# Editing a minibinder against ribosomal protein uL18

How does a small helical protein grip a surface where exposed aromatic rings sit among polar loops and positively charged side chains? Covering the rings is generally favorable, but any polar group buried along the way needs a partner to replace the water it loses. That is the problem posed by large ribosomal subunit protein uL18 from Lactobacillus delbrueckii subsp. bulgaricus.

Target sequence: MISKPDKNKLRLKRHRRVRGKISGTAERPRLSVFRSNTNIYAQLIDDVAGVTLASASTLDKSVSKDATKVEQAQAVGKAIAEAGKAKGITEVVFDRGGYIYHGRVKALADAARENGLEF

Starting binder, with 67 residues and two helices: GEEEKKEYKIIIKILPALIMELFNLIWLIENLSDEDDEEAQRIISNLYKLIDILDTLIEEYEKAIEQ

The two are predicted to dock like this:
């Protein structure tokens, strides 16, 4: 039986096309975005040390469950930017995770920029 | 009861961190393997299935707390 393409498989193919050019450091961490069926997650990652420097998601208490999905993504973008700034991080390398720059991913990234992250 | 809701709240606090770590593991496996590595692709597929299960559990536990 041939099923339609799995959205995660298509996203992985796009991600692989760019992953060799994207790597974070302590000075310029990787802003990683993952979108599950019901939540969106952001991390600032130092790939050299192999550690997550900061994280935020729609499951944080500061993110209203009553807001729209786009508004929740905006809140996550603001939260990851604030967490990064608290650790002295301003420059990041954006890794959109193979997602098209649209909808919730765009909302998160735009909010992160508006709140002080540079990428 | 109230005892069960306390357990659900503890579990809900742990699951987001686990999901993020599973995604980080997927990223590492992608970097360490070629696209035609069928065993690596099977592992990645299973990790995404696990993430989907955890995502569903979060939703179920949130509903149980709110009832």
């Amino acid at each position: 039986m041939i099923s339609k393409p799995d959205k995660n498989k298509l996203r992985l193919k796009r991600h692989r096309r760019v992953r060799g050019k994207i790597s974070g450091t302590a000075e310029r961490p990787r802003l990683s975005v993952f979108r599950s069926n019901t939540n969106i997650y952001a991390q600032l990652i130092d790939d050299v040390a192999g550690v997550t420097l900061a994280s935020a998601s729609t499951l944080d208490k500061s993110v209203s469950k009553d807001a729209t999905k786009v508004e929740q993504a905006q809140a996550v973008g603001k939260a990851i930017a604030e967490a990064g700034k608290a650790k002295g991080i301003t420059e990041v390398v954006f890794d959109r995770g193979g997602y098209i720059y649209h909808g919730r991913v765009k909302a998160l990234a735009d909010a992160a920029r508006e709140n002080g992250l540079e990428f | 009861g109230e005892e069960e809701k306390k357990e659900y709240k503890i579990i809900i606090k742990i699951l987001p961190a686990l999901i993020m770590e599973l995604f980080n593991l997927i990223w590492l496996i992608e970097n360490l393997s070629d696209e035609d590595d069928e065993e690596a692709q099977r592992i990645i597929s299973n990790l995404y299935k696990l993430i989907d299960i955890l995502d569903t559990l979060i939703e179920e536990y949130e509903k149980a707390i709110e009832q």

All structures and outcomes here are computed rather than measured, so read every change in binding as a prediction. Each mutant is made from, and compared with, the best design so far, called the template.

Mutant 1. Should I prioritize F23A/N31Q/Y48D when choosing which binders to make? Result: No, predicted binding falls sharply. In the template, binder Phe23 rests against target Phe34, binder Asn31 grazes target Arg19, and binder Tyr48 contacts target Asn8 and hydrogen-bonds to Arg11. The mutant has no reliable pose. Removing an aromatic ring from each helix may cost too much packing, though the edits cannot be judged separately.

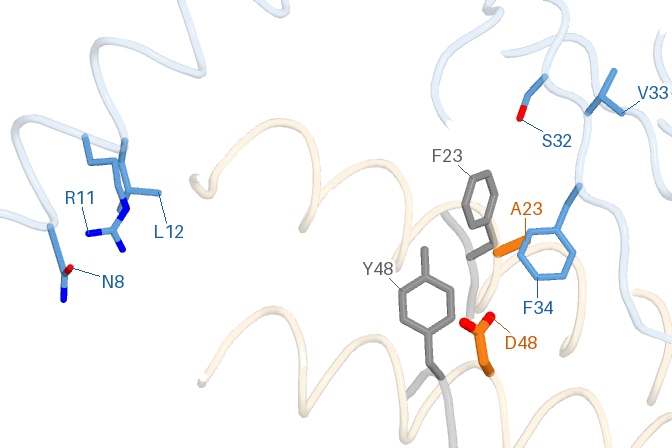
F23A and Y48D near target Asn8, Arg11 and Phe34, with old side chains gray, new ones orange and target residues blue. Dashes in these pictures mark polar contacts in a single prediction; the text counts only contacts that most of the models share.

Mutant 2. Might P16I/I26V/I58L be expected to bind more poorly? Result: Yes, much poorer binding is expected. Binder Pro16 and Ile58 meet target Leu59 from different helices, while binder Ile26 has no consistent partner. The replacements are all hydrophobic, yet the mutant cannot be placed confidently, which suggests that shape matters as well as greasiness.

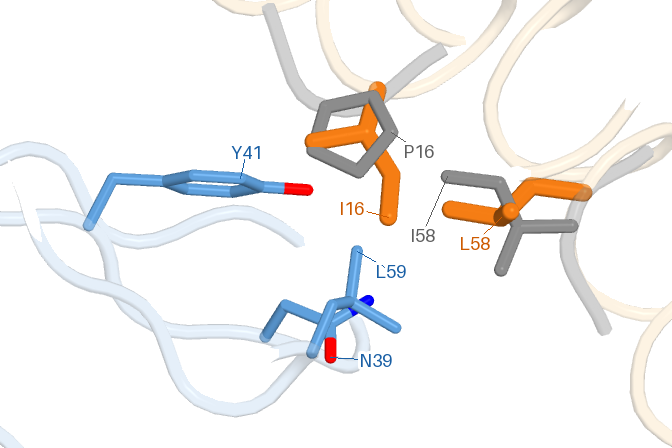
P16I and I58L, overlaid on the template's pose, near target Tyr41 and Leu59.

Mutant 3. Does Y48K/I51F compromise binding relative to the template? Result: Yes, the prediction is a severe loss. Lysine at binder position 48 would bring positive charge toward target Arg11, the tyrosine's hydrogen-bond partner. A ring replacing binder Ile51 could crowd target Phe34. Both explanations are tentative, since no dependable pose emerges.

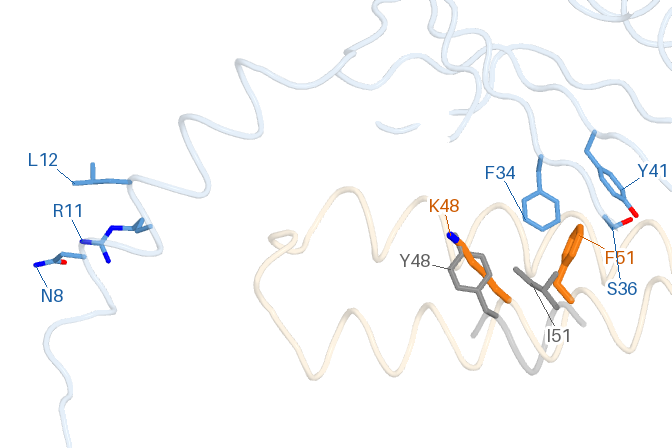
Y48K and I51F with target Asn8, Arg11 and Phe34.

Mutant 4. Is W27K/E59H predicted to bind more strongly? Result: No, it appears to bind far more weakly. Binder Trp27, on the first helix, lies against target Arg30 and Asp47, whereas binder Glu59 only brushes target Thr38. The mutant's placement is uncertain, but a thin, charged lysine is plausibly a poor substitute for a broad ring beside arginine.

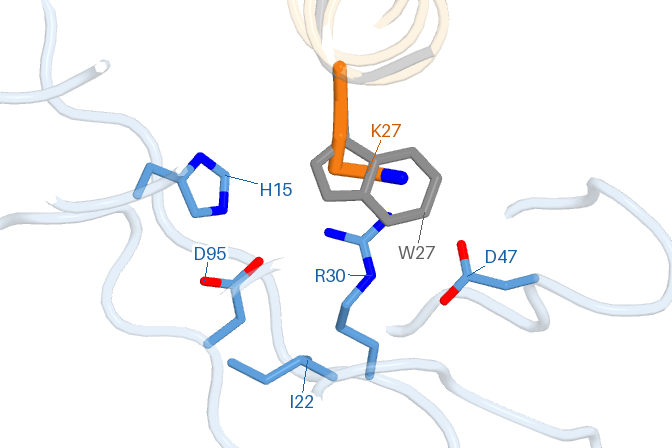
W27K, overlaid on the template's pose, near target Arg30 and Asp47.

Mutant 5. If Y48F/D55A were adopted, would it be worth keeping? Result: No, modeled binding declines steeply. Binder Asp55, on the second helix, hydrogen-bonds to a target loop through Ser36, Thr38 and Asn39 and the backbone of Asn37 and Thr38. Alanine's side chain cannot do this, and phenylalanine lacks the hydroxyl of binder Tyr48. Either loss could explain why no convincing complex forms.

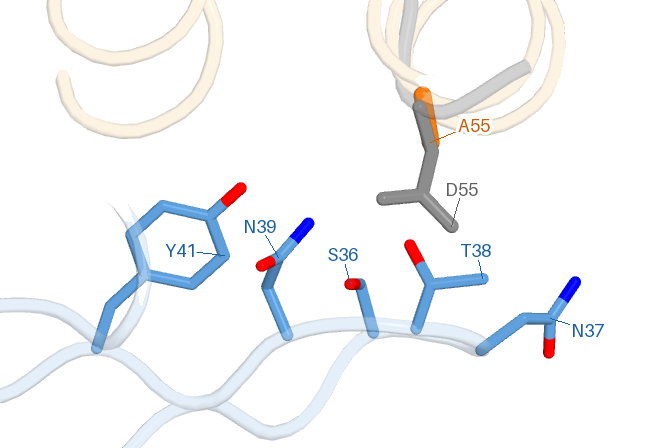
D55A, overlaid on the template's pose, beside the target loop from Ser36 to Asn39.

Mutant 6. Should I prioritize I19W/N31Y/I58W? Result: No, expected binding drops a long way. Binder Ile19 nestles against target Phe34 and Tyr41, binder Ile58 meets target Leu59, and binder Asn31 skims target Arg19. Large rings may overfill these spaces, although there is no trustworthy pose to confirm it.

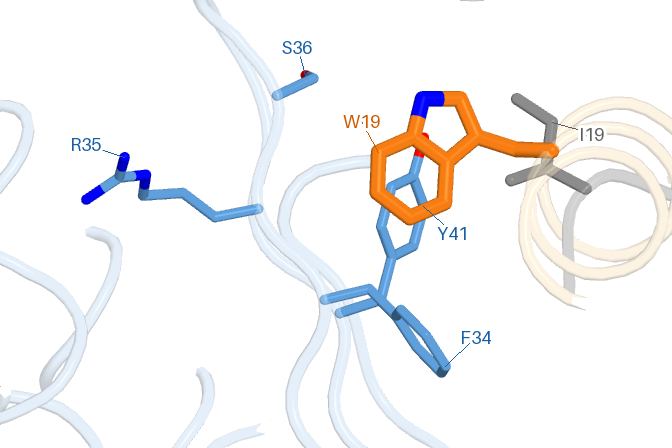
I19W beside target Phe34 and Tyr41.

Mutant 7. Might Q41L/Y48E/D55I bind more poorly? Result: Yes, far poorer binding is expected. All three original residues make hydrogen bonds from the binder's second helix: Gln41 to target Arg16, Tyr48 to target Arg11, and Asp55 to the target loop. The mutant finds no clear pose. Any attraction between the new glutamate and target Arg11 seems insufficient to cover the losses.

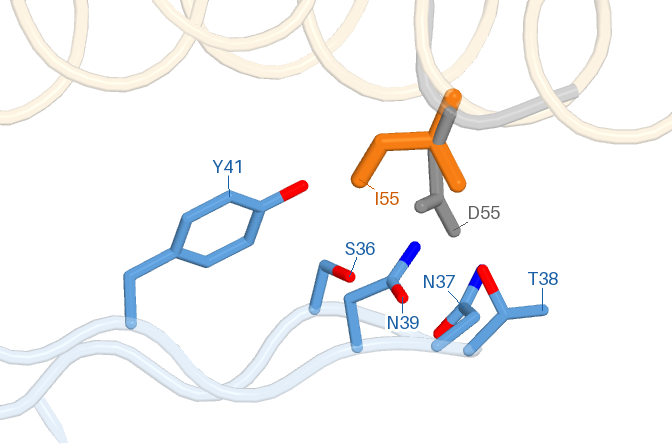
D55I, overlaid on the template's pose, near target Ser36, Thr38 and Asn39.

Mutant 8. Does L28R/N31Q/E62K compromise binding? Result: No, it is a predicted improvement and becomes the template. Binder Arg28 grazes target Gly50, where leucine had no steady contact, and binder Gln31 keeps a light touch on target Arg19. Binder position 62 gives up its salt bridge to target Lys65 and brushes Leu59, while binder Glu66 takes over the bridge. These small changes do not clearly explain the gain.

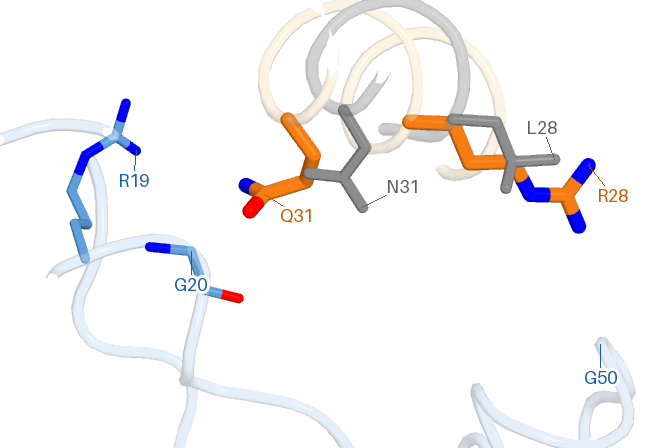
N31Q and L28R near target Arg19 and Gly50.

Mutant 9. Is I19F/F23H/R28H predicted to bind more strongly? Result: No, it appears much weaker. Binder Phe19 keeps target Tyr41 but loses Phe34, which binder His23 still touches. New contacts appear, including a hydrogen bond from binder His28 to target Asp47, but binder Asp55 loses its bonds to target Asn37 and Thr38. Changes on the first helix may thus disturb the second helix's grip.

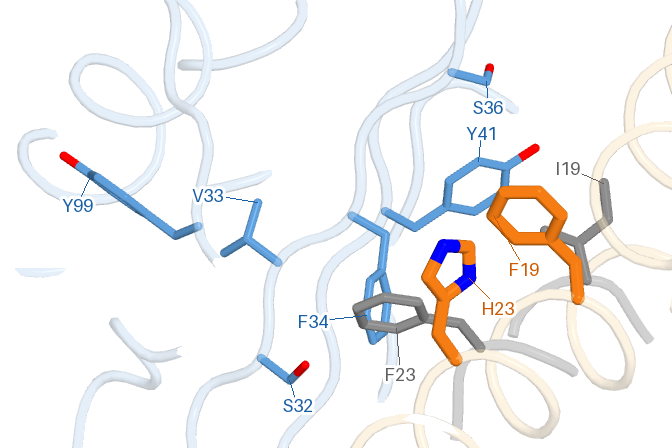
I19F and F23H with target Phe34, Ser36 and Tyr41.

Mutant 10. Would I19V/E59I be worth keeping? Result: No, computed binding declines greatly. Binder Val19 still reaches target Phe34 and Tyr41, with one less carbon to bury. Binder Glu59 hydrogen-bonds to target Thr38 in this template, and isoleucine keeps the contact without the bond. Looser packing, the missing bond or both could be responsible.

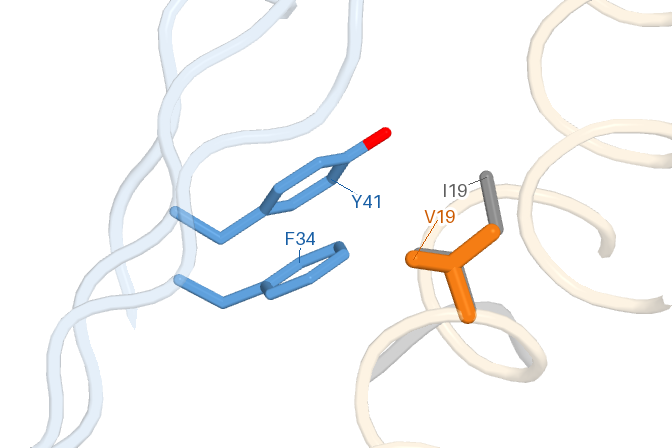
I19V against target Phe34 and Tyr41.

Mutant 11. Should I put I19G/S33D forward for making? Result: No, predicted binding falls heavily. Binder Gly19 has no side chain and scarcely reaches target Tyr41, while binder loop position 33 has no steady partner before or after. The pose shifts, separating binder Asn24 from its bond to target Gln43, and binder Trp27 from target Arg30 and Asp47. The isoleucine may help seat the whole first helix.

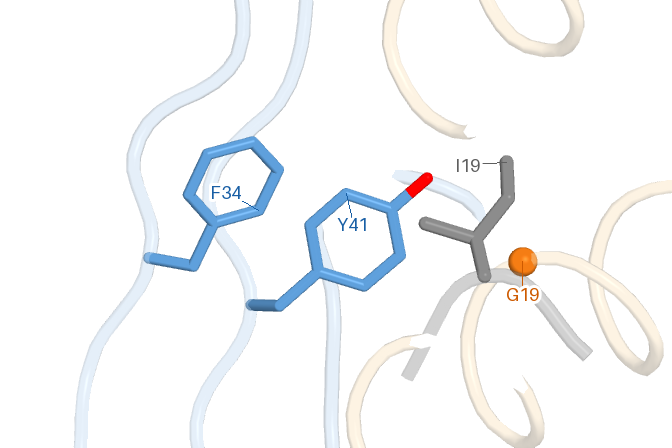
I19G beside target Phe34 and Tyr41.

Mutant 12. Might F23V/E66R be expected to bind more poorly? Result: No, it is predicted to bind better, and both edits are carried forward. Binder Val23 maintains contact with target Phe34, and binder Met20 gains a backbone hydrogen bond to target Gln43. Binder Arg66 trades the salt bridge with target Lys65 for a nearby like charge. Perhaps valine lets the helix settle enough to outweigh that repulsion, but neither edit is tested alone.

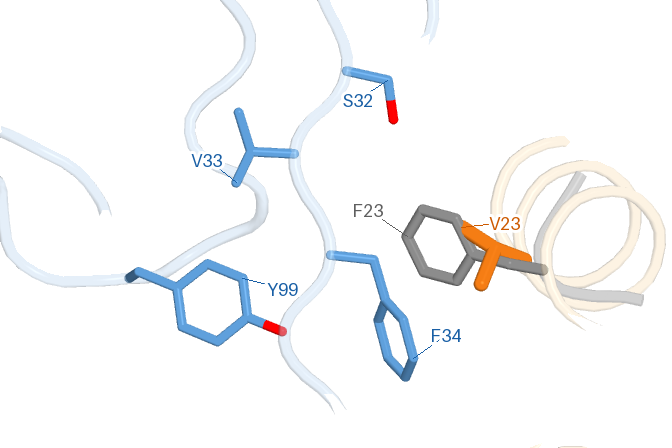
F23V near target Ser32, Val33 and Phe34.

Mutant 13. Does E21D/W27P compromise binding? Result: Yes, modeled binding suffers badly. Binder position 21 has no stable contact either way. The binder adopts a different pose, with its Pro27 against target Ile45, whereas tryptophan lay on target Arg30 and Asp47. Proline removes the broad aromatic surface and probably distorts the helix too.

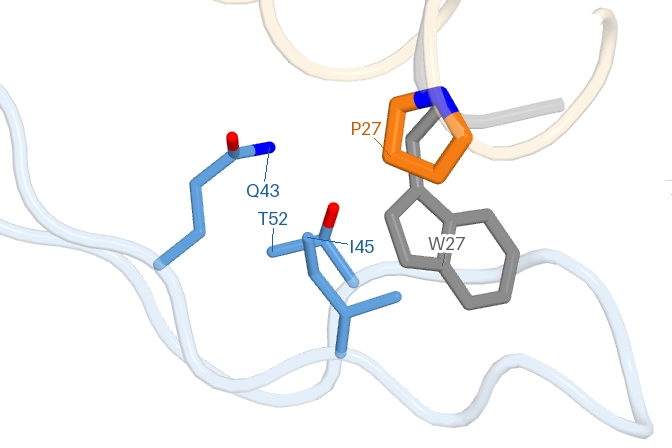
W27P near target Gln43, Ile45 and Thr52, with the template overlaid on the mutant's pose.

Mutant 14. Is P16A/E21Q predicted to bind more strongly? Result: Yes, the prediction is stronger binding, making this the template. Binder Ala16 only grazes target Tyr41 and Leu59, and binder Gln21 lightly touches target Thr52. Elsewhere, binder Ile12 now meets target Leu59, and binder Tyr48 reaches target Phe34. Alanine suits a helix better than proline and may permit this repacking, though removing the glutamate's charge could also contribute.

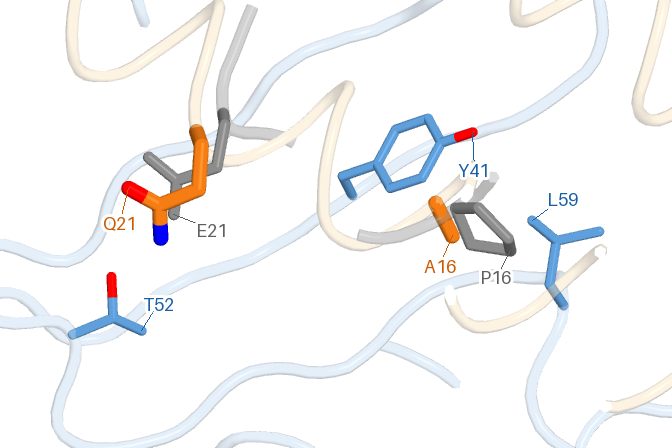
P16A and E21Q with target Tyr41, Thr52 and Leu59.

Mutant 15. If N24I/I26E/E30Q were adopted, would it be worth keeping? Result: No, expected binding declines sharply. Binder Asn24 hydrogen-bonds to target Gln43 and Thr52, which isoleucine's side chain cannot do. Binder Glu30 bonds to target His15 and Arg19, the latter through backbone, and binder Ile26 skims target Leu12. With no reliable pose, lost hydrogen bonds and a charge beside leucine remain only possible causes.

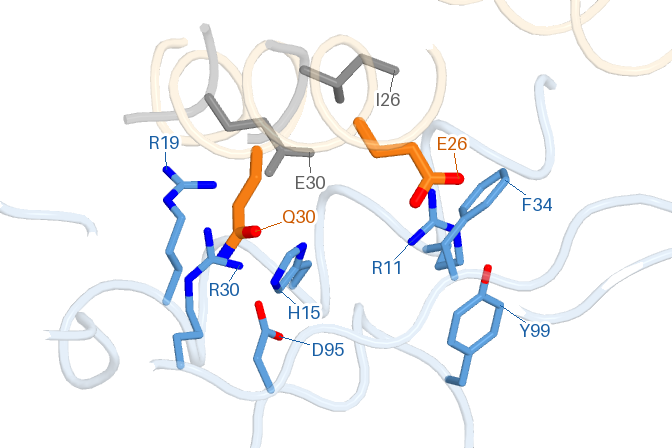
E30Q and I26E, overlaid on the template's pose, near target Arg11, His15 and Arg19.

Mutant 16. Should I prioritize D55S/E59N/R66D? Result: No, predicted binding falls far below the template's. Binder Asp66 restores a salt bridge to target Lys65, and binder Asn59 keeps a hydrogen bond to target Thr38. Binder Ser55, however, merely brushes target Ser36. The aspartate's network with that loop appears to be worth much more than the recovered bridge.

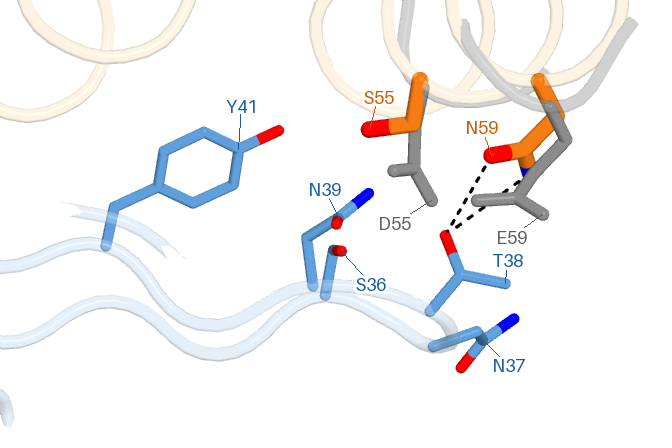
D55S and E59N beside target Ser36, Asn37, Thr38 and Asn39.

The best design overall is mutant 14, which carries P16A/E21Q/F23V/L28R/N31Q/E62K/E66R. Its interface is modeled with confidence, and it is predicted to bind far better than the starting design.

Final sequence: GEEEKKEYKIIIKILAALIMQLVNLIWRIEQLSDEDDEEAQRIISNLYKLIDILDTLIEEYKKAIRQ

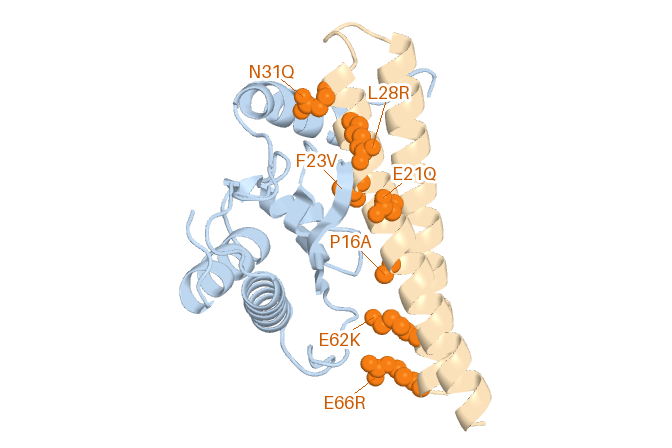
The final complex, with the target pale blue, the binder pale orange and side chains that differ from the start as orange spheres.

What does uL18 want from a binder? Every mutant combines edits, so preferences at single positions are inferences. The predictions favor moderately sized hydrophobic groups over the target's strands: binder Ile19, Val23 and Ile51 on target Phe34, with binder Ile19 and Met20 on target Tyr41. Binder Ile12 and Ile58 cover target Leu59. Large aromatics suit binder position 27, where tryptophan meets target Arg30 and Asp47, and position 48, where tyrosine both packs and bonds to target Arg11.

Around this core, the predictions favor well-placed hydrogen bonds, notably from binder Asp55 to the target's Ser36 to Asn39 loop, supported by binder Asn24, Glu30 and Glu59. A salt bridge to target Lys65 appears dispensable. On the binder, they argue against resizing Ile19, replacing Trp27 or Tyr48, and trading the polar anchors for small or greasy side chains.